# Fitting a minibinder to a helical face of glutamyl-tRNA amidotransferase

This site on bacterial glutamyl-tRNA amidotransferase posed a problem of mixed chemistry. Its helices placed alanines, aromatic rings and branched hydrocarbon side chains among glutamates, lysines and arginines, so a binder had to cover nonpolar surface without cutting charged groups off from water or a partner.

The target sequence: MITDTISQKIAEALKGKDELKVTTYRLLASALNYEFIAKQHKLTEEEEWVVVEREIKKRKEAIEAYEKAKAQDRADKEKEEMEILVKFLPKQLSDEEIEKIVKVALDKTKATSMSDMGKVMGLVMSQVKGKADGNKVLEIVKKNLAH

The starting minibinder, 65 residues long: QSREEREERLELIQEYAEEQIKRAVDRLQAVKAAGGELPTPEQIMRMYNLTEKQVEEVFRRFRAQ

This is the structural model for those sequences.
Amino acid sequence: MITDTISQKIAEALKGKDELKVTTYRLLASALNYEFIAKQHKLTEEEEWVVVEREIKKRKEAIEAYEKAKAQDRADKEKEEMEILVKFLPKQLSDEEIEKIVKVALDKTKATSMSDMGKVMGLVMSQVKGKADGNKVLEIVKKNLAH
Amino acid sequence: QSREEREERLELIQEYAEEQIKRAVDRLQAVKAAGGELPTPEQIMRMYNLTEKQVEEVFRRFRAQ
Repeated sequence: MITDTISQKIAEALKGKDELKVTTYRLLASALNYEFIAKQHKLTEEEEWVVVEREIKKRKEAIEAYEKAKAQDRADKEKEEMEILVKFLPKQLSDEEIEKIVKVALDKTKATSMSDMGKVMGLVMSQVKGKADGNKVLEIVKKNLAH
Repeated sequence: QSREEREERLELIQEYAEEQIKRAVDRLQAVKAAGGELPTPEQIMRMYNLTEKQVEEVFRRFRAQ
């Protein structure tokens, strides 16, 4: 459970004078605390992974923005933070495993076109729960909706 | 969860709000420099876990630069 160990990781990073890990772990702990307050129950391991994936997505978007602006030092910091966060995720599903889940979701939702994308994505993402990258899932869903 | 645990967690979130505000301002500056479409206040609230008052401060600092 990430929530049960994050304070110890912060303490270890402080002792090692690893400022980047300290900052990254504190931001993750804040995101987990926000989610805990919103849900009003202890997070499951899968709910923690969803929080980690959201924090990773924020860094990916920031990297893209900083690189377009030629702010490479800021982009590099976000990349390092993202690499720290990825280590909290479980083993990732293969493309083949993701496609299996997508095909089942398409069948359950009766989805036939791009207008159904949000419904299909919602169902698939709830099942993969941090075991698959959202952009990769989207790519696979688009492939299976296209003729 | 107890009332005391909830209050402690809220205080932790507020303690880091300044860092989140700074990151949001930096993000807005980077998007503007690239000629991109700026995130809306509502998007910033979700991205950085900020209150409406804190998002007002983000845009105030952004416009002051």

All structures and effects described here were computed, not measured. Each step made substitutions in the best binder so far, called the reference, and was compared with it.

## The first helix and its neighbours

Step 1 combined Arg9→Lys, Tyr16→Trp and Arg23→Tyr. Arg9 had hydrogen-bonded to target Asn33 and touched target Phe36, while Tyr16 lay against target Arg26 and Ser30. Arg23 had touched target Leu27 and formed salt bridges with target Glu78 and Glu81, close to the target's positive Arg59 and Lys77. Following these substitutions, the complex showed severely impaired predicted binding. No reliable pose emerged. Losing the salt bridges was a plausible cause, though the three changes could not be separated.

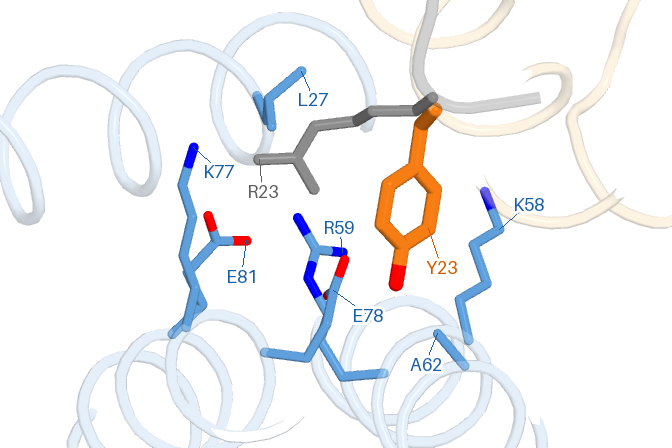
Arg23→Tyr laid onto the earlier pose near target Glu78 and Glu81, with the old side chain gray, the new one orange and target residues blue. The close-ups each come from a single predicted structure, whose polar contacts are dashed; only those that persist from model to model count as bonds in the text.

Step 2 made Tyr16→Phe, removing the hydroxyl from the ring beside target Arg26 and Ser30. With this change, modelled affinity was essentially preserved, and the reference kept tyrosine. Phenylalanine retained only the contact with target Arg26, suggesting that the hydroxyl contributed little in this pose.

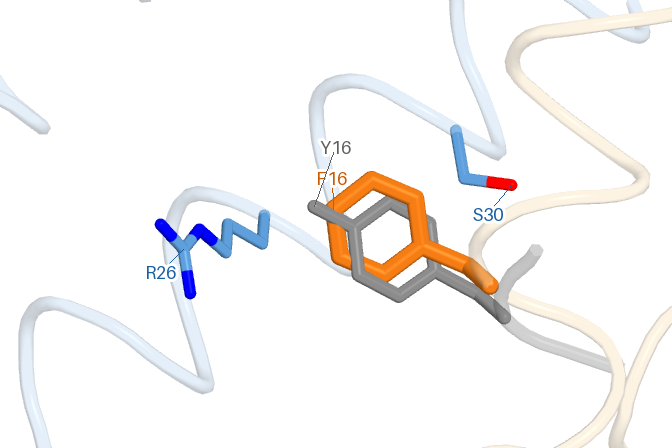
Tyr16→Phe beside target Arg26 and Ser30.

Step 3 joined Arg23→Asp, Arg27→Ile and Arg46→Glu. Arg23 had paired with the two target glutamates, Arg27 had bridged to target Glu61 and touched target Ala62, and Arg46 on the second helix had grazed target Lys58. The predicted change in binding was a large decrease. The variant could not be placed with confidence, but an aspartate facing target Glu78 and Glu81 may have turned attraction into repulsion.

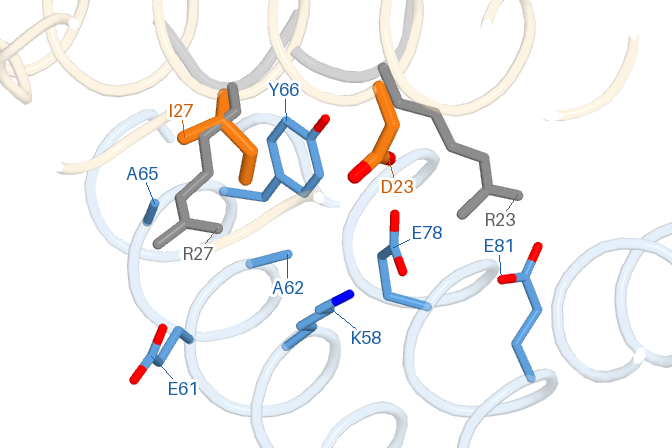
Arg23→Asp and Arg27→Ile laid onto the earlier pose near target Glu61, Ala62, Glu78 and Glu81.

Step 4 repeated Arg9→Lys and Tyr16→Trp, at the positions facing target Asn33 and Ser30, and replaced the salt-bridging arginine through Arg23→Phe. The computed verdict on binding was severe impairment, again with no dependable pose. Neither aromatic residue at position 23 could supply a positive charge, although the two shared substitutions might also have been responsible.

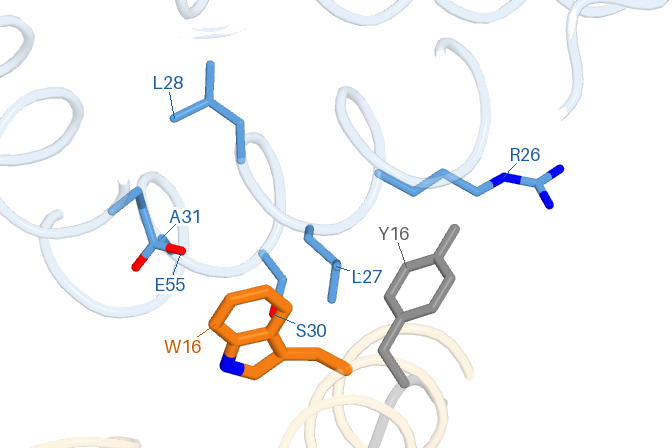
Tyr16→Trp laid onto the earlier pose near target Arg26, Leu27 and Ser30.

Step 5 made Leu10→Ile at a position with no persistent target contact. Introduced into the reference, it produced no net change in predicted binding and was not kept. Isoleucine also stayed clear of the target, which probably explained the tolerance.

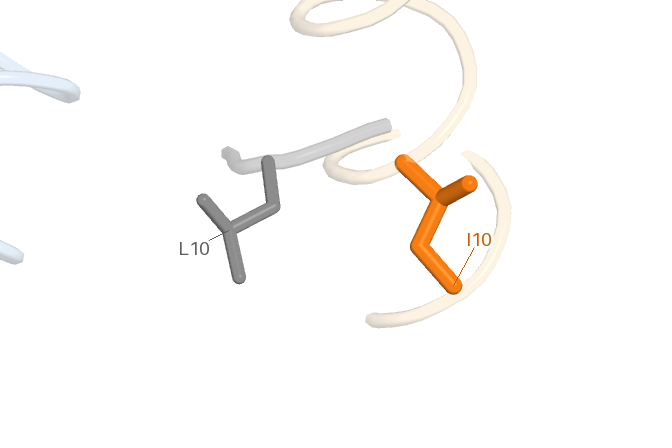
Leu10→Ile with the old binder laid onto the new pose and no target residue close enough to draw.

## The target helix from Glu61 to Ala69

Step 6 made Gly36→Glu in the loop after the binder's first helix, where glycine had no steady partner. Following this substitution, the complex showed improved predicted binding, and the variant became the reference. Glu36 lay against target Lys68 and formed a salt bridge with it, while binder Arg27 gained contact with target Tyr66. The likely benefit was a side chain long enough to reach that lysine and opposite to it in charge.

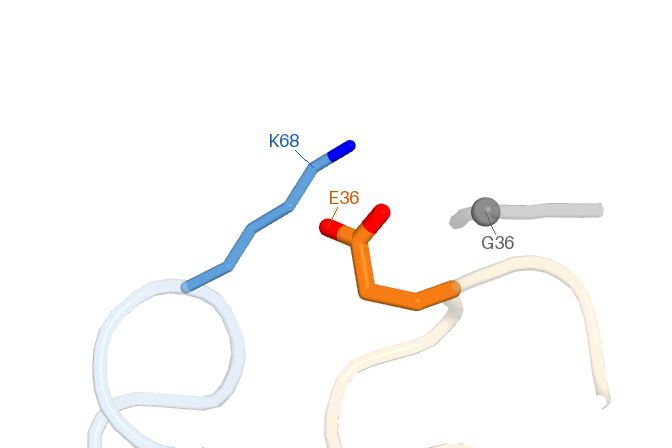
Gly36→Glu beside target Lys68.

Step 7 made Arg27→Leu, where arginine now rested on target Ala62 and Tyr66. Modelled affinity climbed, and leucine was carried forward. It packed against target Ala65 and Tyr66, a nonpolar patch that probably suited a compact hydrocarbon better than a long charged chain. Elsewhere, binder Ile13 reached target Ile37 and binder Met47 reached target Glu61. The Glu36 salt bridge disappeared, so this reference did not depend on it.

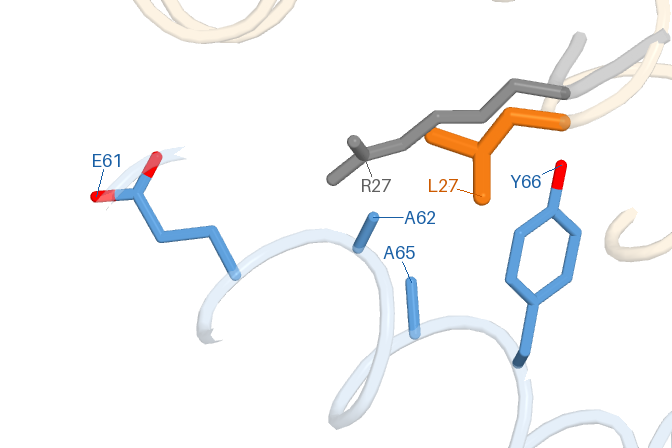
Arg27→Leu among target Glu61, Ala62, Ala65 and Tyr66.

Step 8 made Asp26→Asn. The aspartate, originally salt-bridged to target Arg74, by now met it through a backbone hydrogen bond. The predicted change in binding was negligible, and aspartate stayed. Asparagine made the same bond, which apparently did not require a negative charge.

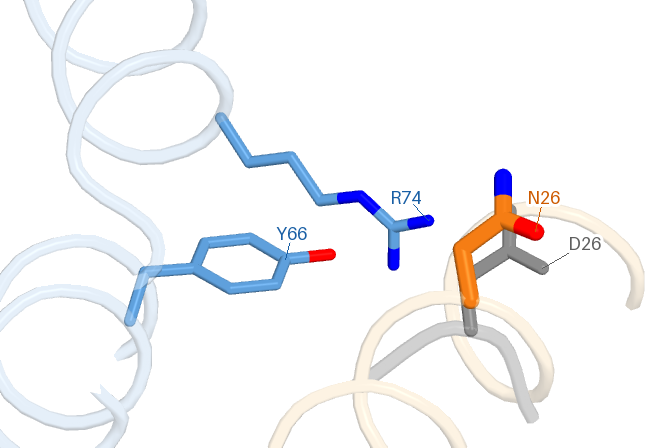
Asp26→Asn near target Tyr66 and Arg74.

Step 9 combined Gln20→Ser, Lys22→Glu and Leu27→Phe. Gln20 had brushed target Leu27, Lys22 had no regular partner, and the binder's own Leu27 had covered target Ala65 and Tyr66. The computed verdict was impaired binding. Ser20 and Glu22 engaged no further than their predecessors, while Phe27 settled on target Ala62 and Ala65 and the pose shifted. Binder Tyr16 left target Leu27 and Ser30 for target Arg26. The larger ring may have displaced the helix, although it was never tested alone.

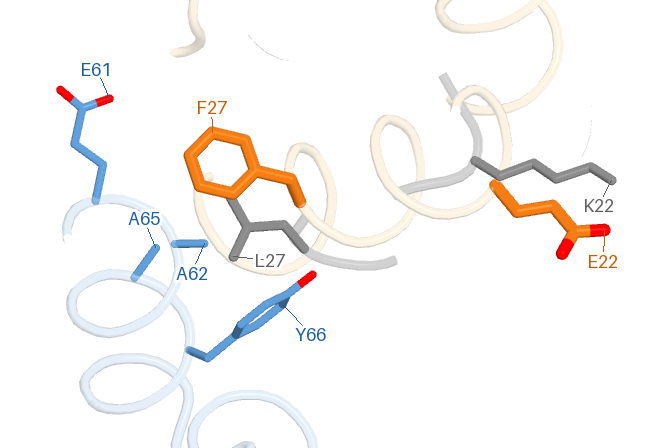
Leu27→Phe and Lys22→Glu, with target Glu61, Ala62, Ala65 and Tyr66.

## The two ends of the first helix

Step 10 brought together Gln1→Met, Leu12→Met and Asp26→Glu. Gln1 had no lasting contact, Leu12 had skimmed target Ser30 and Asn33, and Asp26 had its backbone bond to target Arg74. Introduced into the reference, the set produced a gain in predicted binding, and all three were kept. Met12 packed against target Ala29 and Asn33, whereas Met1 only grazed target Phe36 and Glu26 lightly met target Tyr66 and Arg74. A closer fit by the flexible Met12 was plausible, but the credit belonged to the set.

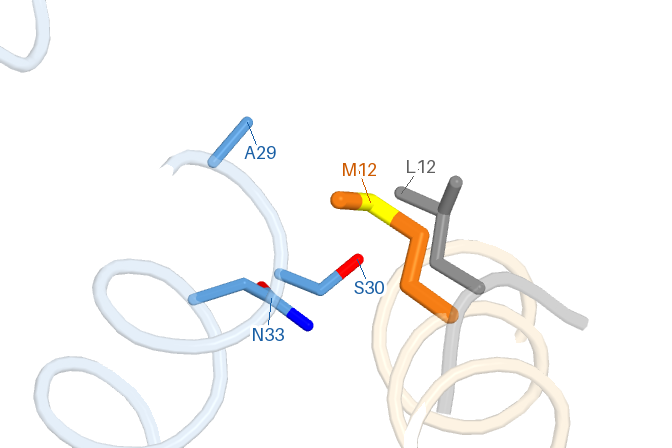
Leu12→Met beside target Ala29, Ser30 and Asn33.

Step 11 made Met1→Trp, Ala30→Pro and Glu36→Leu. Met1 had grazed target Phe36, Ala30 had sat on target Tyr66, and Glu36 on target Lys68. Following these substitutions, the complex showed impaired predicted binding. Yet each new residue reached further: Trp1 to target Ile37, Pro30 to target Ala71 and Arg74, and Leu36 to target Ala69. The contacts did not explain the loss. Proline, which lacks the amide hydrogen used in helical bonding, may have strained the helix.

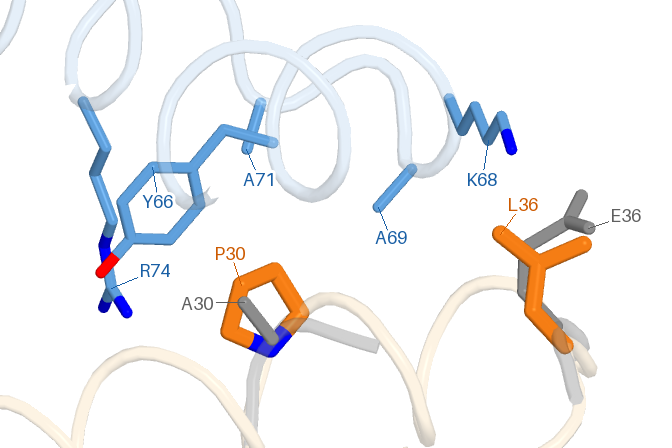
Ala30→Pro and Glu36→Leu near target Tyr66, Lys68, Ala69 and Arg74.

Step 12 combined Arg9→Lys, Ile13→Thr and Glu19→Pro. Arg9 had hydrogen-bonded to target Asn33 and lain across target Phe36 and Ile37. Ile13 had touched target Tyr34 and Ile37, and Glu19 target Leu27. With these changes, modelled affinity fell. Lys9 and Pro19 held no steady contacts, Thr13 kept only target Tyr34, and binder Tyr16 lost a hydrogen bond to target Glu55. Lysine probably could not replace arginine's broad, flat hydrogen-bonding group, though reduced packing at position 13 and a mid-helix proline were also suspects.

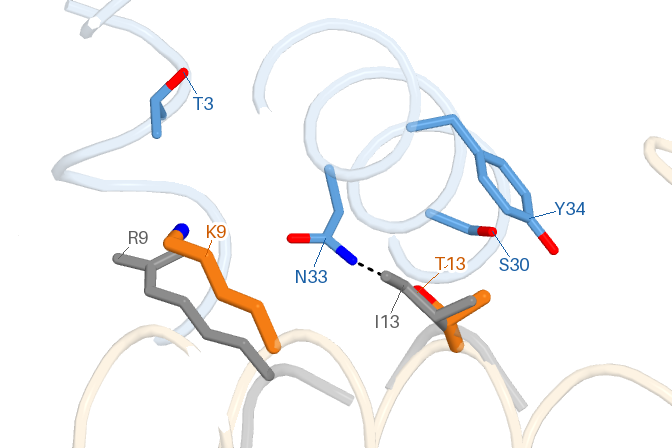
Arg9→Lys and Ile13→Thr near target Ser30, Asn33 and Tyr34, with the old binder laid onto the new pose.

## Around target Tyr66 and Arg74

Step 13 joined Arg23→Phe, Glu26→Trp and Tyr48→Glu. Arg23 had bridged target Glu78 and Glu81, while Glu26 had lightly met target Tyr66 and Arg74, and Tyr48 target Lys58 and Ala62. The predicted change in binding was a steep decrease, leaving no trustworthy pose. Since the other two residues had been marginal contacts, loss of the arginine was again the likeliest explanation.

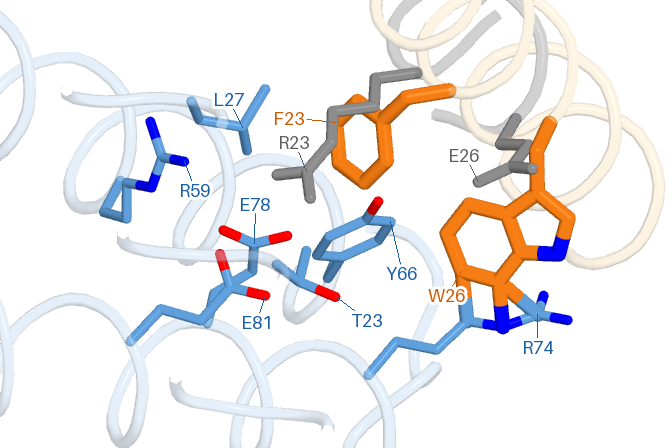
Arg23→Phe and Glu26→Trp, with target Tyr66, Arg74, Glu78 and Glu81.

Step 14 made Ala30→Leu alone, enlarging the side chain that rested on target Tyr66. The computed verdict was impaired binding. Leucine touched target Tyr66 and Arg74, and binder Glu26 also packed against that arginine, but binder Leu27 lost a backbone hydrogen bond to the tyrosine. The added bulk may have prevented the close approach that alanine allowed.

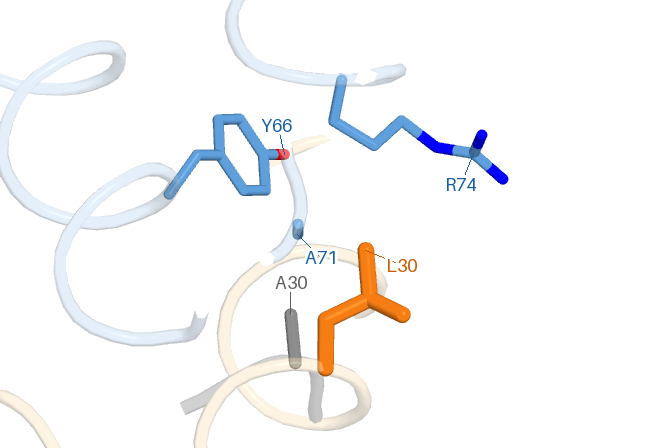
Ala30→Leu among target Tyr66, Ala71 and Arg74.

Step 15 combined Met12→Gln, Glu19→Tyr and Leu27→Asp. Met12 had covered target Ala29 and Asn33, Glu19 had touched target Leu27, and binder Leu27 had occupied the patch at target Ala65 and Tyr66. Introduced into the reference, they produced a large loss in predicted binding. No pose was credible enough to interpret, but pressing a carboxylate onto that nonpolar patch would probably have cost hydration without offering a compensating partner.

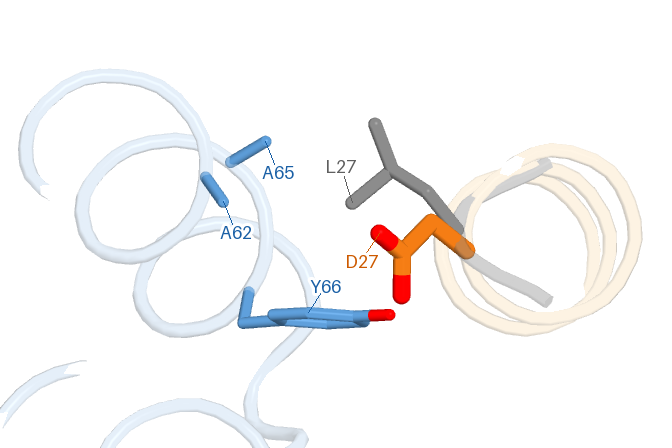
Leu27→Asp laid onto the earlier pose near target Ala62, Ala65 and Tyr66.

## The centre and rim of the interface

Step 16 made Tyr16→Asp, Met47→Gln and Asn49→Glu. Tyr16 by now lay over target Leu27, Ser30 and Ala31 and hydrogen-bonded to target Glu55 and Lys58. Met47 had rested on target Glu61, and Asn49 had grazed target Tyr34 and Lys58. Following these substitutions, the complex showed impaired predicted binding. Asp16 bonded to target Ser30 instead of tyrosine's partners, and Gln47 kept its position's contact. Glu49 formed a salt bridge with target Lys58 but approached the negative target Glu55. The lost reach of tyrosine and this repulsion may have outweighed the new bonds.

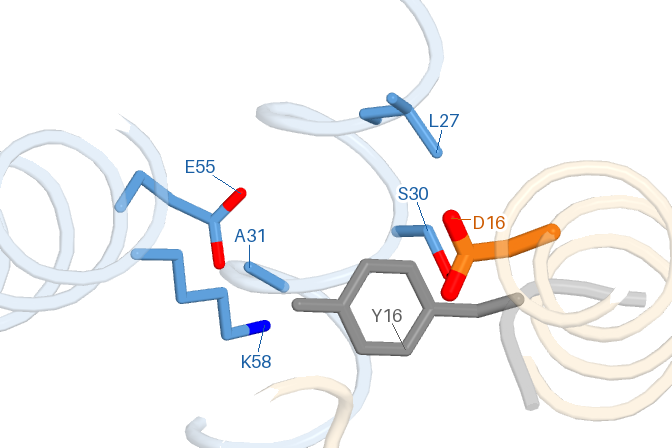
Tyr16→Asp among target Leu27, Ser30, Ala31, Glu55 and Lys58.

Step 17 joined Met12→Phe, Leu27→Pro and Glu36→Met. Met12 had touched target Ala29 and Asn33, Leu27 target Ala65 and Tyr66, and Glu36 target Lys68. With these changes, modelled affinity dropped sharply. Phe12 spread over target Ser30, Asn33, Tyr34 and Ile37, Pro27 met target Ala62 and Tyr66, and Met36 added target Glu64 and Ala65. Binder Arg9, however, lost its hydrogen bonds and packing with target Asn33. The ring may have crowded out the arginine, and proline may have distorted the helix.

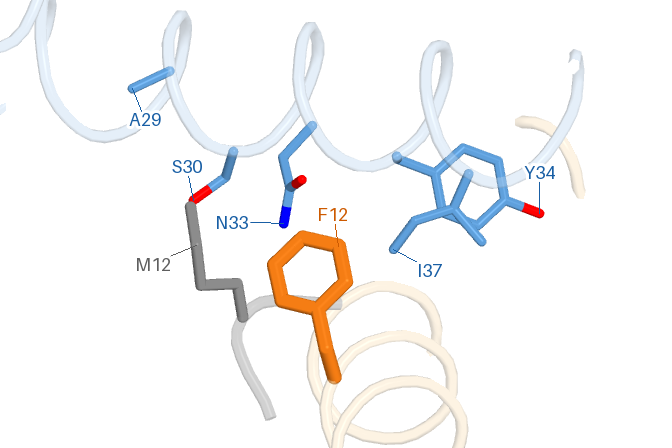
Met12→Phe near target Ala29, Asn33, Tyr34 and Ile37.

Step 18 made Glu11→Ala at a first-helix position with no sustained target contact. The predicted change in binding was negligible, and the reference stood. Alanine found no partner either, consistent with a position outside the interface.

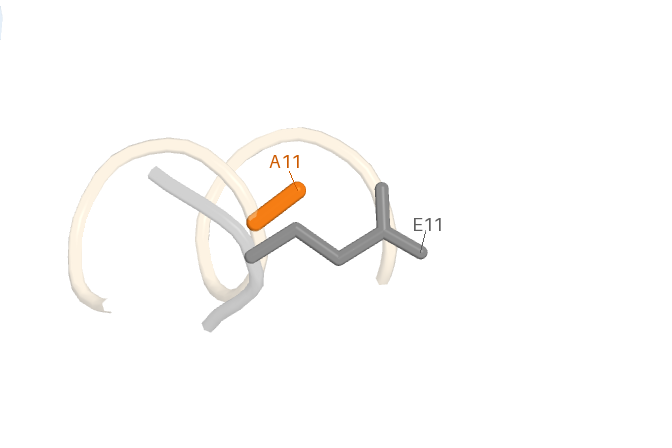
Glu11→Ala, with no target residue close enough to draw.

Step 19 combined Glu11→Ala with Ala34→Gly and Gln43→Arg. Of the old residues, only Ala34 had a steady contact, with target Ala69. The computed verdict was improved binding, and all three entered the reference. Gly34 only brushed that alanine, Arg43 lightly met target Glu61 and Glu64, and Ala11 remained apart. Binder Leu27 gained packing against target Ala62, and binder Glu36 against target Ala69. Glycine may have let the adjoining loop settle, while arginine may have complemented the acidic surface. The neutral result for Glu11→Ala alone pointed toward these two without distinguishing them.

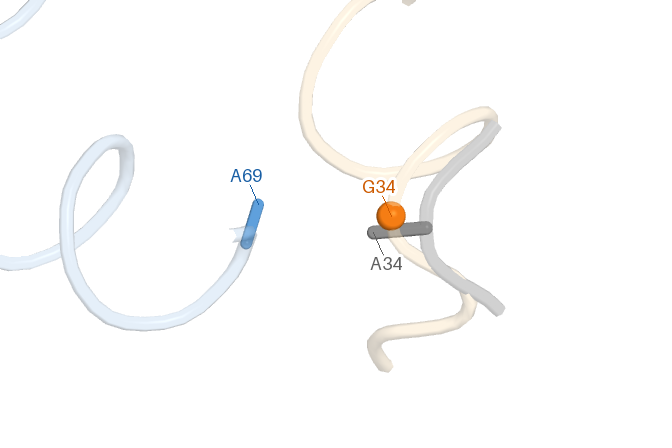
Ala34→Gly beside target Ala69.

## The whole interface

The design from step 19 was the best overall, with a confidently modelled interface and far better predicted binding than the start. It carried Gln1→Met, Glu11→Ala, Leu12→Met, Asp26→Glu, Arg27→Leu, Ala34→Gly, Gly36→Glu and Gln43→Arg.

Its sequence: MSREEREERLAMIQEYAEEQIKRAVELLQAVKAGGEELPTPERIMRMYNLTEKQVEEVFRRFRAQ

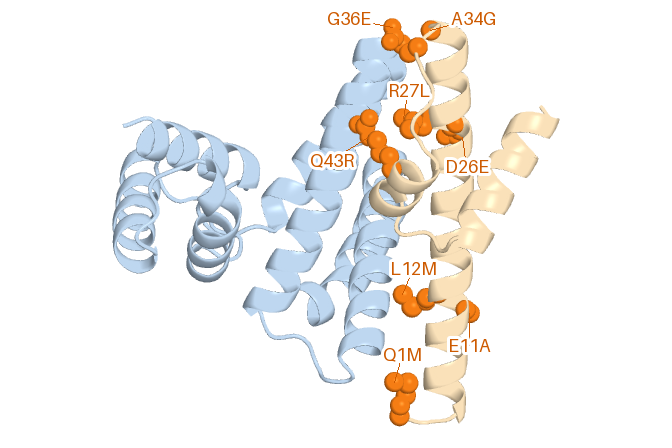
The final complex, with the target pale blue, the binder pale orange and side chains that differ from the start as orange spheres.

The predictions favored a long helix that matched each patch of the target in turn. Near its start, Arg9 hydrogen-bonded to target Asn33, supported by flexible Met12 on target Ala29 and hydrophobic Ile13 on target Tyr34 and Ile37. In the middle, Tyr16 combined ring packing with hydrogen bonds to target Glu55 and Lys58. Arg23 supplied positive charge to target Glu78 and Glu81, and Glu26 negative charge to target Arg74. These preferences rested mainly on modelled contacts and grouped substitutions.

Single substitutions gave firmer support for leucine over arginine at position 27 and alanine over leucine at 30, both against target Tyr66, and for glutamate over glycine at 36 beside target Lys68. Met47 added packing from the second helix, while positions 10 and 11 tolerated the changes tried.

The predictions disfavored every combination that removed Arg23 or Arg9, placed proline in the first helix, or put aspartate or phenylalanine at position 27. They also gave no automatic reward for touching more of the target, favoring moderately sized side chains that left the existing polar contacts in place.